Side-chain recognition between an antibody Fv and a HEPN domain

Target, a HEPN domain-containing protein from Geoalkalibacter: MNAAAHEWLAKAREDLLAVEKLADDDDLTSIAAFHAQQCAEKSLKAVLEAHGQKVPRTHDLVRLNELVQGCVAVECDEDVLGELSTVYLEARYPSDLGLLPHGRPLPSDIARYRQAVKAIYDKISCFLEKP

Starting antibody Fv: VH: QVQLQQSGPGLVKPSQTLSLTCTVAGGSISSDFHYWSWIRQPAGKGLEWIGRIYYSGSTNYNPSLKSRVTISVDTSKNQFSLRLSSVTAEDTAVYYCARDRLIGGRGPTYMNVWGKGTTVTVSS VL: AIRMTQSPSSLSASVGDRVTITCQASQDIRYAINWYQQKPGKAPKLLIYVLFIFRTGVPSRFSGSGFGTDFTFTISSLQPEDIATYYCQQSFSSSLTFGQGTKLEIK

Folding the sequences together gives this model.
């Protein structure tokens, strides 16, 4: 695994740890969701980097997951990836009264995101650290 | 792999009630993340959203059709249905059902599964 | 109800051309816009949802952009299989609305 791919994966691990520490805080669900999105994005970009492919400037996790399928079979619910991808929009376009278009993520949303992005990170980490 | 299977008569007489049913296959209609929508399209024209239902029975209707539309759900049969009363020739269209995914259970939606459509003709 | 005004209503272009379709909302819908493709005789198919997110299998030549009231759908290099009618749709409100559609033909 080259140095750039290792860097992507190391930063993804930091985001996963943030999700784990925030998972039970009902007031910080937007922040937890942001780190979940970043964990998945950086994990997927690490695969592209490790395989010498162009790393696109996108936050669309569905697109990134499609691009990595040629390298590693990462199984994830497309609709969860799409939902997580919308979290980036809230960081760029803050909501009135601090609300997302559908409100803040619920604690049950964070549980789903955490499970999904941990599975993605663990699969990719295992794949890239093979001899 | 959720699929939507449409059923119902293709010919309805003016002033009667159009009744269509959509069966969910390969998944459950009882989902916190989905609305179940009806859409129609007159020949050569655009798409018109009719309304939607959540599995608990909560509905939203197109205001222009609201007085004539009832959408219902039968979770035991994994089905949802459209009734459109007092039909005229202007109600002749292809009718689609669709699964409408909710972002975060409360947010924007997108119709990620569509039925194949049912052609309904309103004629004497 | 939120009106979605789509332009142009029809469009004829050559293979390889860049195609642009616009959609204007009658009020601010933020990023709550979807784009559908409908081929003749078929049900609509979701291409892009919540502004920019692709359904799996959608070619990279398709893209969506905008925010608020003005939105753009682009095909960067038109292919023969892209003959279809394209619809924008808002999901910002609980009363969903589609644009009128843009019929795309190949010269």
């Amino acid at each position: 695994m080259n140095a750039a791919a290792h860097e992507w994966l190391a930063k993804a691990r930091e985001d996963l740890l943030a999700v784990e520490k925030l998972a039970d805080d009902d007031d910080l669900t937007s922040i937890a969701a942001f780190h979940a999105q970043q964990c998945a994005e950086k994990s997927l970009k690490a695969v592209l980097e490790a395989h010498g492919q162009k790393v696109p400037r996108t936050h669309d996790l569905v697109r990134l997951n499609e691009l990595v399928q040629g390298c590693v079979a990462v199984e994830c619910d497309e609709d969860v990836l799409g939902e997580l991808s919308t979290v980036y929009l809230e960081a760029r376009y803050p909501s009135d009264l601090g609300l997302l278009p559908h409100g803040r993520p619920l604690p049950s949303d964070i549980a789903r995101y955490r499970q999904a992005v941990k599975a993605i990170y663990d699969k990719i980490s295992c794949f890239l650290e093979k001899p | 792999q959720v699929q939507l299977q449409q059923s119902g008569p293709g010919l309805v007489k003016p002033s009667q009630t159009l009744s269509l049913t959509c069966t969910v296959a390969g998944g459950s209609i009882s989902s916190d993340f989905h609305y179940w929508s009806w859409i129609r399209q007159p020949a050569g024209k655009g798409l018109e959203w009719i309304g939607r239902i959540y599995y608990s029975g909560s509905t939203n209707y197109n205001p222009s059709l609201k007085s004539r539309v009832t959408i219902s759900v039968d979770t035991s049969k994994n089905q949802f249905s459209l009734r459109l009363s007092s039909v005229t020739a202007e109600d002749t269209a292809v009718y689609y059902c669709a699964r409408d995914r909710l972002i975060g259970g409360r947010g924007p939606t997108y119709m990620n599964v569509w039925g194949k459509g049912t052609t309904v003709t309103v004629s004497s | 109800a939120i009106r979605m005004t789509q332009s142009p209503s029809s469009l004829s272009a050559s293979v390889g051309d860049r195609v642009t379709i616009t959609c204007q909302a009658s009020q601010d819908i933020r990023y709550a816009i979807n784009w559908y493709q409908q081929k003749p005789g078929k049900a609509p198919k979701l291409l892009i949802y919540v502004l920019f997110i692709f359904r799996t299998g959608v070619p990279s030549r398709f893209s969506g952009s905008g925010f608020g009231t003005d939105f753009t759908f682009t095909i960067s290099s038109l292919q023969p299989e892209d003959i279809a009618t394209y619809y924008c749709q808002q999901s910002f409100s609980s009363s969903l609305t589609f644009g009128q559609g843009t019929k795309l033909e190949i010269k």

The site was largely helical and rich in acidic residues, among them Glu78, Asp79, Glu83 and Glu90, with loops contributing Asp60, Tyr93 and His102. In the starting model, VH CDR-H3 lay against Asp79 and Glu83, while VL CDR-L2 ran across Asp60, Gly82 and Ser85. Antibody residues carry a VH or VL label and are numbered sequentially along each chain; unlabelled residues belong to the target.

All structures and binding effects described here, however plausible, were computed and not measured. Each round was compared with the template, the best design up to that point.

The first round put aspartate in place of VH Gly107 and phenylalanine in place of VL Tyr49, and the pair was predicted to destabilize the complex greatly. The glycine had only grazed His102, and the tyrosine had rested on Gly82. The variant could not be placed reliably on the target. An added carboxylate may have suited the acidic site poorly, but its effect could not be separated from loss of the tyrosine hydroxyl.

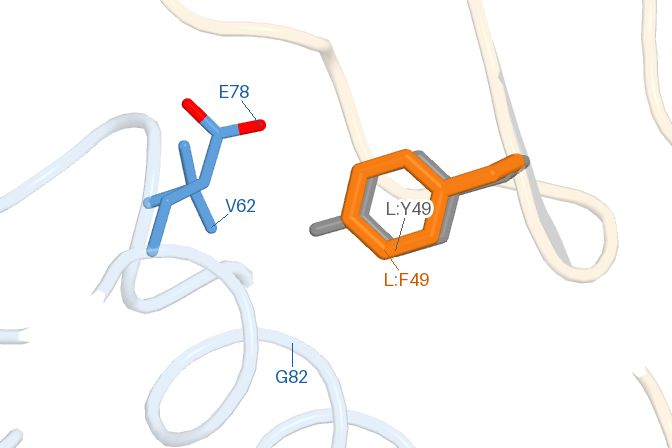
Phenylalanine in place of VL Tyr49 near Val62, Glu78 and Gly82, with the old side chain gray, the new one orange and target residues blue. The close-ups each come from a single predicted structure, whose polar contacts are dashed; the description keeps to bonds found in a majority of the models.

With lysine in place of VH Arg101, predicted binding was weaker. Arginine had formed salt bridges to both Asp79 and Glu83. Lysine still lay against Asp79 but bridged only to Glu83, and VH Asn112 and VL Arg55 also lost their bonds to Asp79. The broad guanidinium group probably spanned the two carboxylates better than a single amino group could.

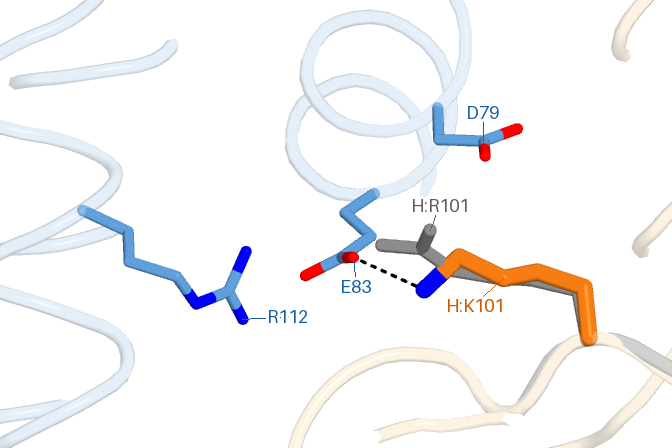
Lysine in place of VH Arg101, with Asp79, Glu83 and Arg112.

Asparagine in place of VH Tyr110 scored far below the template. The tyrosine had hydrogen-bonded to Asp79, and no dependable binding mode emerged without it. The shorter side chain may have fallen short of the carboxylate, or the ring may have been needed to support CDR-H3.

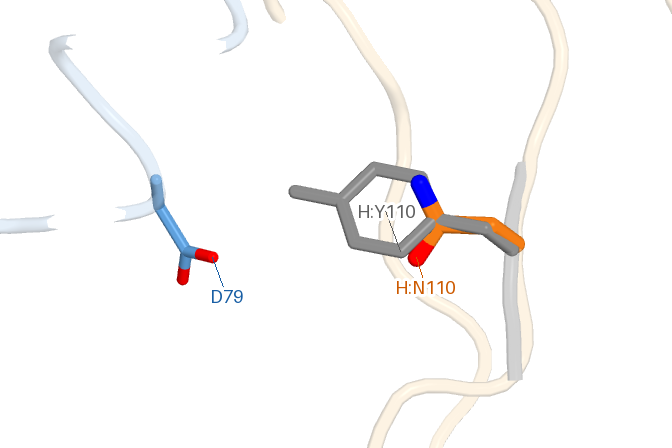
Asparagine in place of VH Tyr110, with Asp79.

Leucine in place of VH Phe33 left predicted binding essentially unchanged. Both side chains packed against Arg112, suggesting that nonpolar bulk could serve here without an aromatic ring. The template kept its phenylalanine.

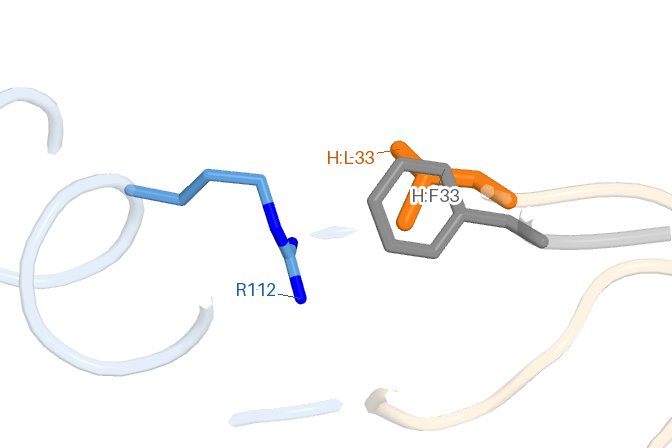
Leucine in place of VH Phe33, with Arg112.

Glycine in place of VL Ile53 was expected to reduce affinity sharply. The isoleucine had fitted among Asp60, Val62, Gly82 and Ser85, and the variant's position on the target was uncertain. Removing the side chain presumably left a cavity and made CDR-L2 more flexible.

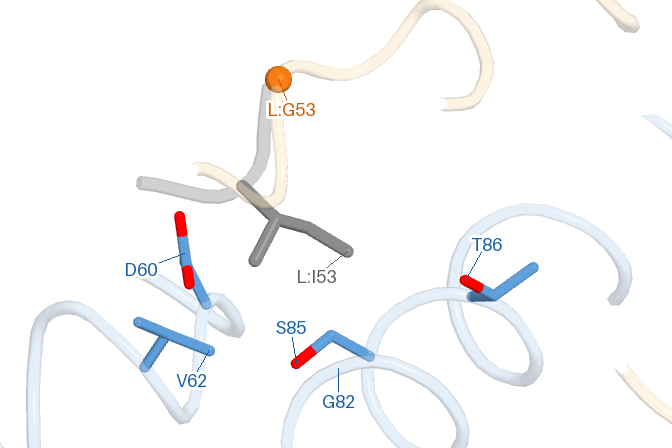
Glycine in place of VL Ile53, with Asp60, Val62, Gly82, Ser85 and Thr86.

The next round, glutamine in place of VH Arg99, scored below the template. The arginine's salt bridge to Asp79 disappeared, and glutamine made no lasting contact. VH Asn112 also let go of Asp79, and VL Arg55 of Glu78, although VH Arg106 gained contacts with Leu106 and Asp109. Loss of positive charge near the acidic helix was a plausible cause.

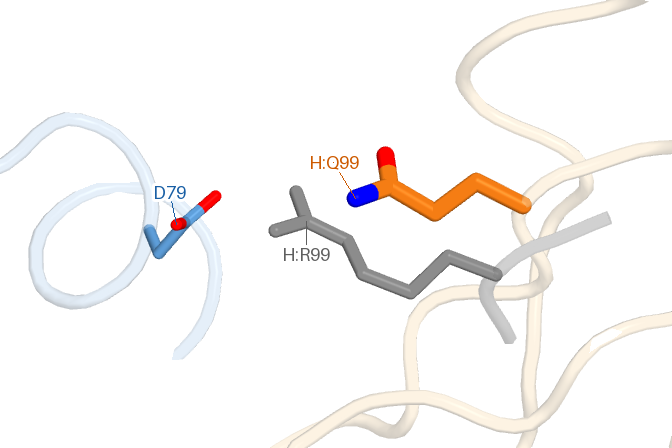
Glutamine in place of VH Arg99, with Asp79.

Methionine in place of VL Arg30, together with phenylalanine in place of VL Leu51, gave much weaker predicted binding. The arginine had paired with Glu90 and hydrogen-bonded to the Tyr93 backbone, while the leucine had merely brushed Leu89. No trustworthy model of the complex resulted. Methionine could supply neither polar bond and the new ring may have caused crowding, so either substitution could have been responsible.

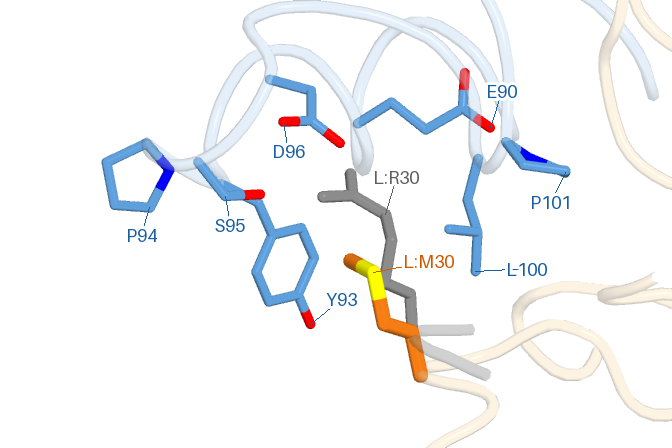
Methionine in place of VL Arg30, with Glu90, Tyr93 and nearby loop residues.

Histidine in place of VL Phe54 was predicted to stabilize the complex. Phenylalanine had bonded to Asp60 through its backbone alone. Histidine kept that bond and added side-chain hydrogen bonds to Asp60 and Arg63. An imidazole can both donate and accept, which probably suited these charged neighbours better than a nonpolar ring. This design became the template.

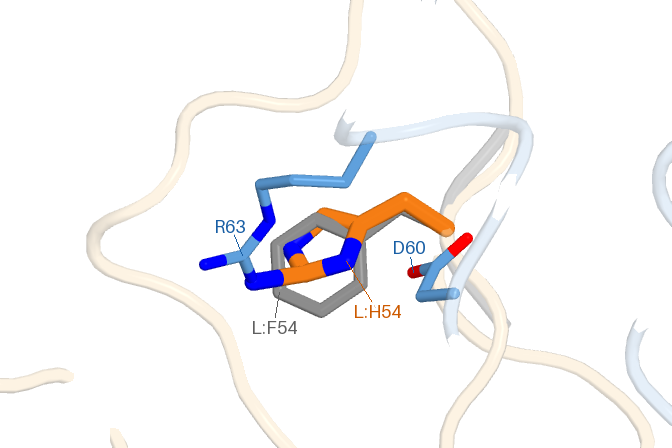
Histidine in place of VL Phe54, with Asp60 and Arg63.

Tyrosine in place of VL Phe52 and valine in place of VL Thr56 together scored above that template. The tyrosine preserved packing on Asp60, Ser85 and Leu89, extended it to His59, and hydrogen-bonded to the backbones of His59 and Ser85. The valine gave up threonine's side-chain bond to Glu78 but packed against that residue and kept the backbone bond. The new hydroxyl offered an attractive explanation, though neither substitution was tested alone. Both were carried forward.

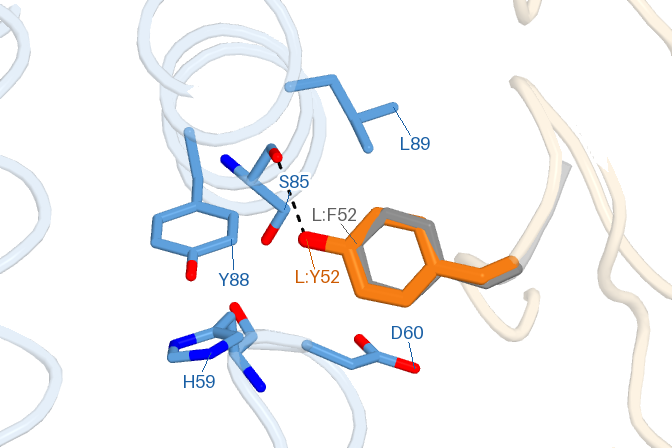
Tyrosine in place of VL Phe52, with His59, Asp60, Ser85, Tyr88 and Leu89.

Arginine in place of VH Gly104 was expected to enhance affinity. Glycine had made only marginal contact with the target. Arginine packed on Leu106, hydrogen-bonded to Ser108 and formed a salt bridge with Asp109. These gains apparently outweighed the nearby like charge of Arg112, and the substitution joined the template.

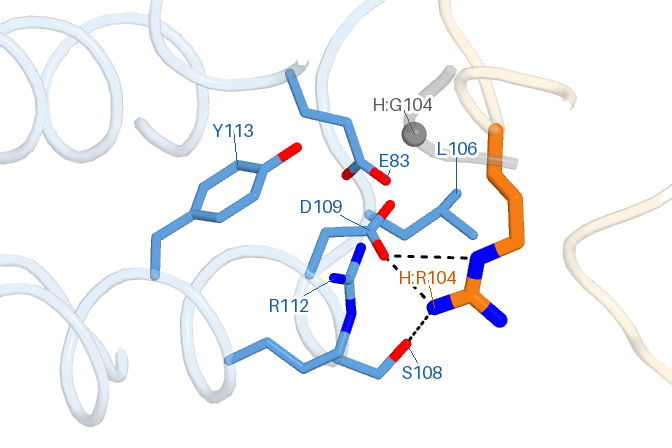
Arginine in place of VH Gly104, with Leu106, Ser108, Asp109 and Arg112.

When lysine in place of VH Arg101 was combined with threonine in place of VH Ile103, predicted binding was far weaker. This time lysine made neither of the arginine's salt bridges and only packed on Asp79. Threonine touched Thr86 but lost the isoleucine's contact with Glu83, and VH Phe33 parted from Arg112. Both substitutions thus withdrew from Glu83, which may have compounded the penalty seen earlier for lysine alone.

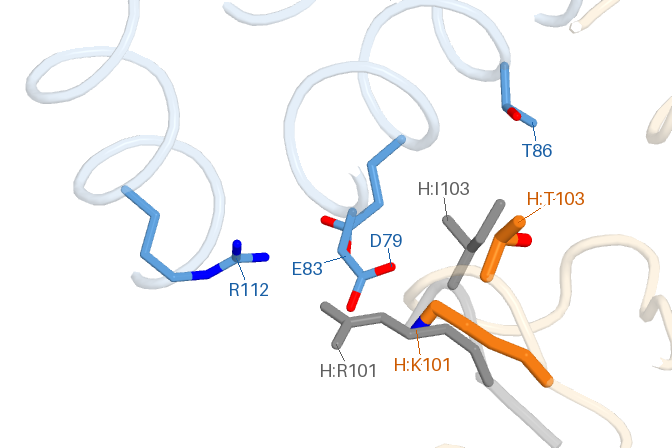
Lysine in place of VH Arg101 and threonine in place of VH Ile103, with Asp79, Glu83, Thr86 and Arg112.

Lysine in place of VH Arg104, paired with phenylalanine in place of VL Tyr52, was predicted to destabilize the complex. Lysine still packed on Leu106 but no longer bonded to Ser108 or Asp109. Phenylalanine retained the ring's packing without the hydrogen bonds to the His59 and Ser85 backbones. The result suggested that these polar bonds added something beyond packing, without showing which set mattered more.

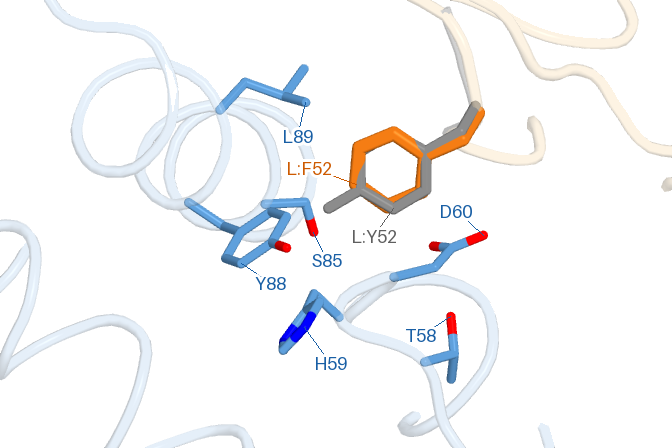
Phenylalanine in place of VL Tyr52, with His59, Asp60, Ser85 and Leu89.

Leucine in place of VH Arg99 scored below the template. By this stage the arginine had no persistent target contact, and leucine made none either, so direct contacts did not explain the result. Since both neutral replacements fared worse, arginine may have helped through longer-range attraction or by shaping CDR-H3.

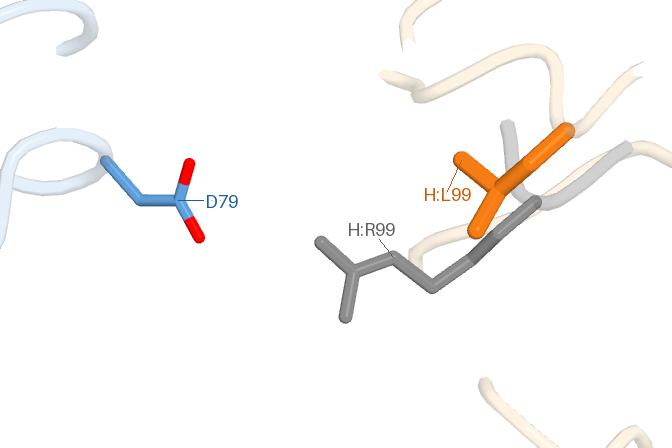
Leucine in place of VH Arg99, with Asp79.

On its own, threonine in place of VH Ile103 was expected to reduce affinity. Isoleucine had packed against Glu83 and Thr86, whereas threonine scarcely reached either. Although similarly branched, it was smaller and more polar, and probably covered the helix less well.

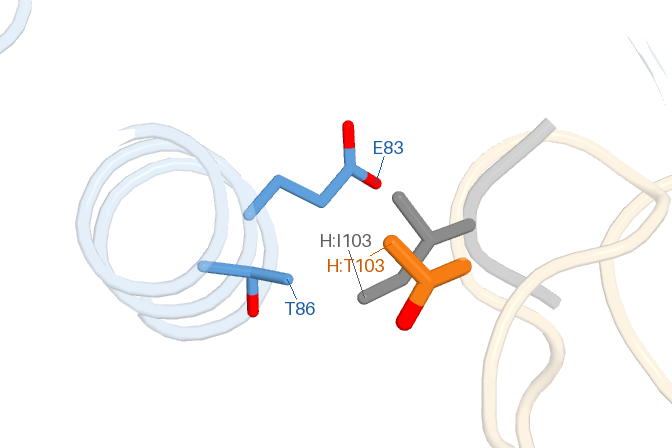
Threonine in place of VH Ile103, with Glu83 and Thr86.

Predicted binding was also weaker with serine in place of VH Ile103. Serine touched Thr86 but not Glu83, and a new hydrogen bond from VH Arg104 to the Gly103 backbone did not compensate. Both small hydroxyl residues therefore pointed to a need for nonpolar bulk here.

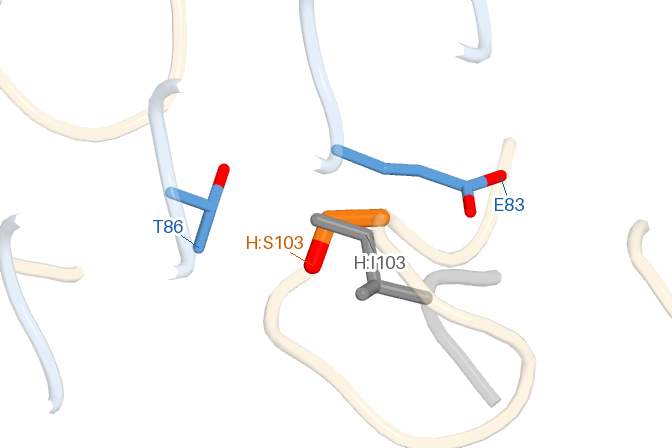
Serine in place of VH Ile103, with Glu83 and Thr86.

The best design overall was the template established in the tenth round, carrying VH Arg104 and VL Tyr52, His54 and Val56. Its interface was modelled with confidence, and its predicted binding was far stronger than that of the starting Fv.

Final antibody Fv: VH: QVQLQQSGPGLVKPSQTLSLTCTVAGGSISSDFHYWSWIRQPAGKGLEWIGRIYYSGSTNYNPSLKSRVTISVDTSKNQFSLRLSSVTAEDTAVYYCARDRLIRGRGPTYMNVWGKGTTVTVSS VL: AIRMTQSPSSLSASVGDRVTITCQASQDIRYAINWYQQKPGKAPKLLIYVLYIHRVGVPSRFSGSGFGTDFTFTISSLQPEDIATYYCQQSFSSSLTFGQGTKLEIK

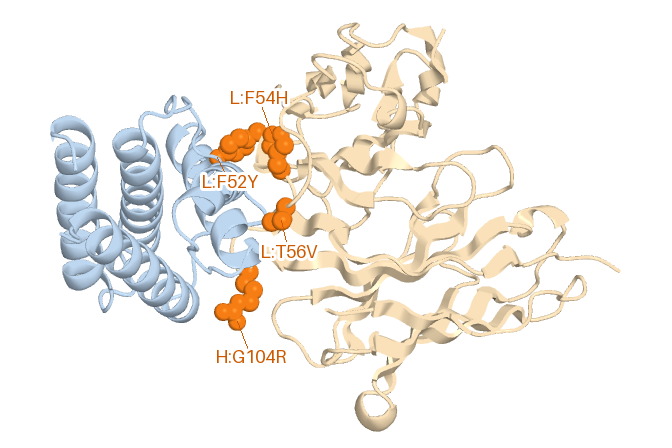
The final complex, with the target pale blue, the antibody pale orange and side chains that differ from the start shown as orange spheres.

The predictions favored arginines facing this target's carboxylates: VH Arg101 at Asp79 and Glu83, where lysine was an inferior substitute, and VH Arg104 at Asp109. They favored nonpolar bulk against the helix at VL Ile53 and VH Ile103, while VH position 33 accepted either phenylalanine or leucine. Around His59, Asp60 and Ser85 they preferred rings able to hydrogen-bond, namely VL His54 and probably VL Tyr52. VH Arg99 and VH Tyr110 appeared worth keeping even though neither held a steady contact in the final model.

The changes to avoid were shrinking the two isoleucines, shortening VH Tyr110, exchanging VH Arg101 for lysine and neutralizing VH Arg99. On the less certain evidence of paired substitutions, the predictions also argued for leaving VH Gly107 and VL Arg30, Tyr49 and Leu51 as they were.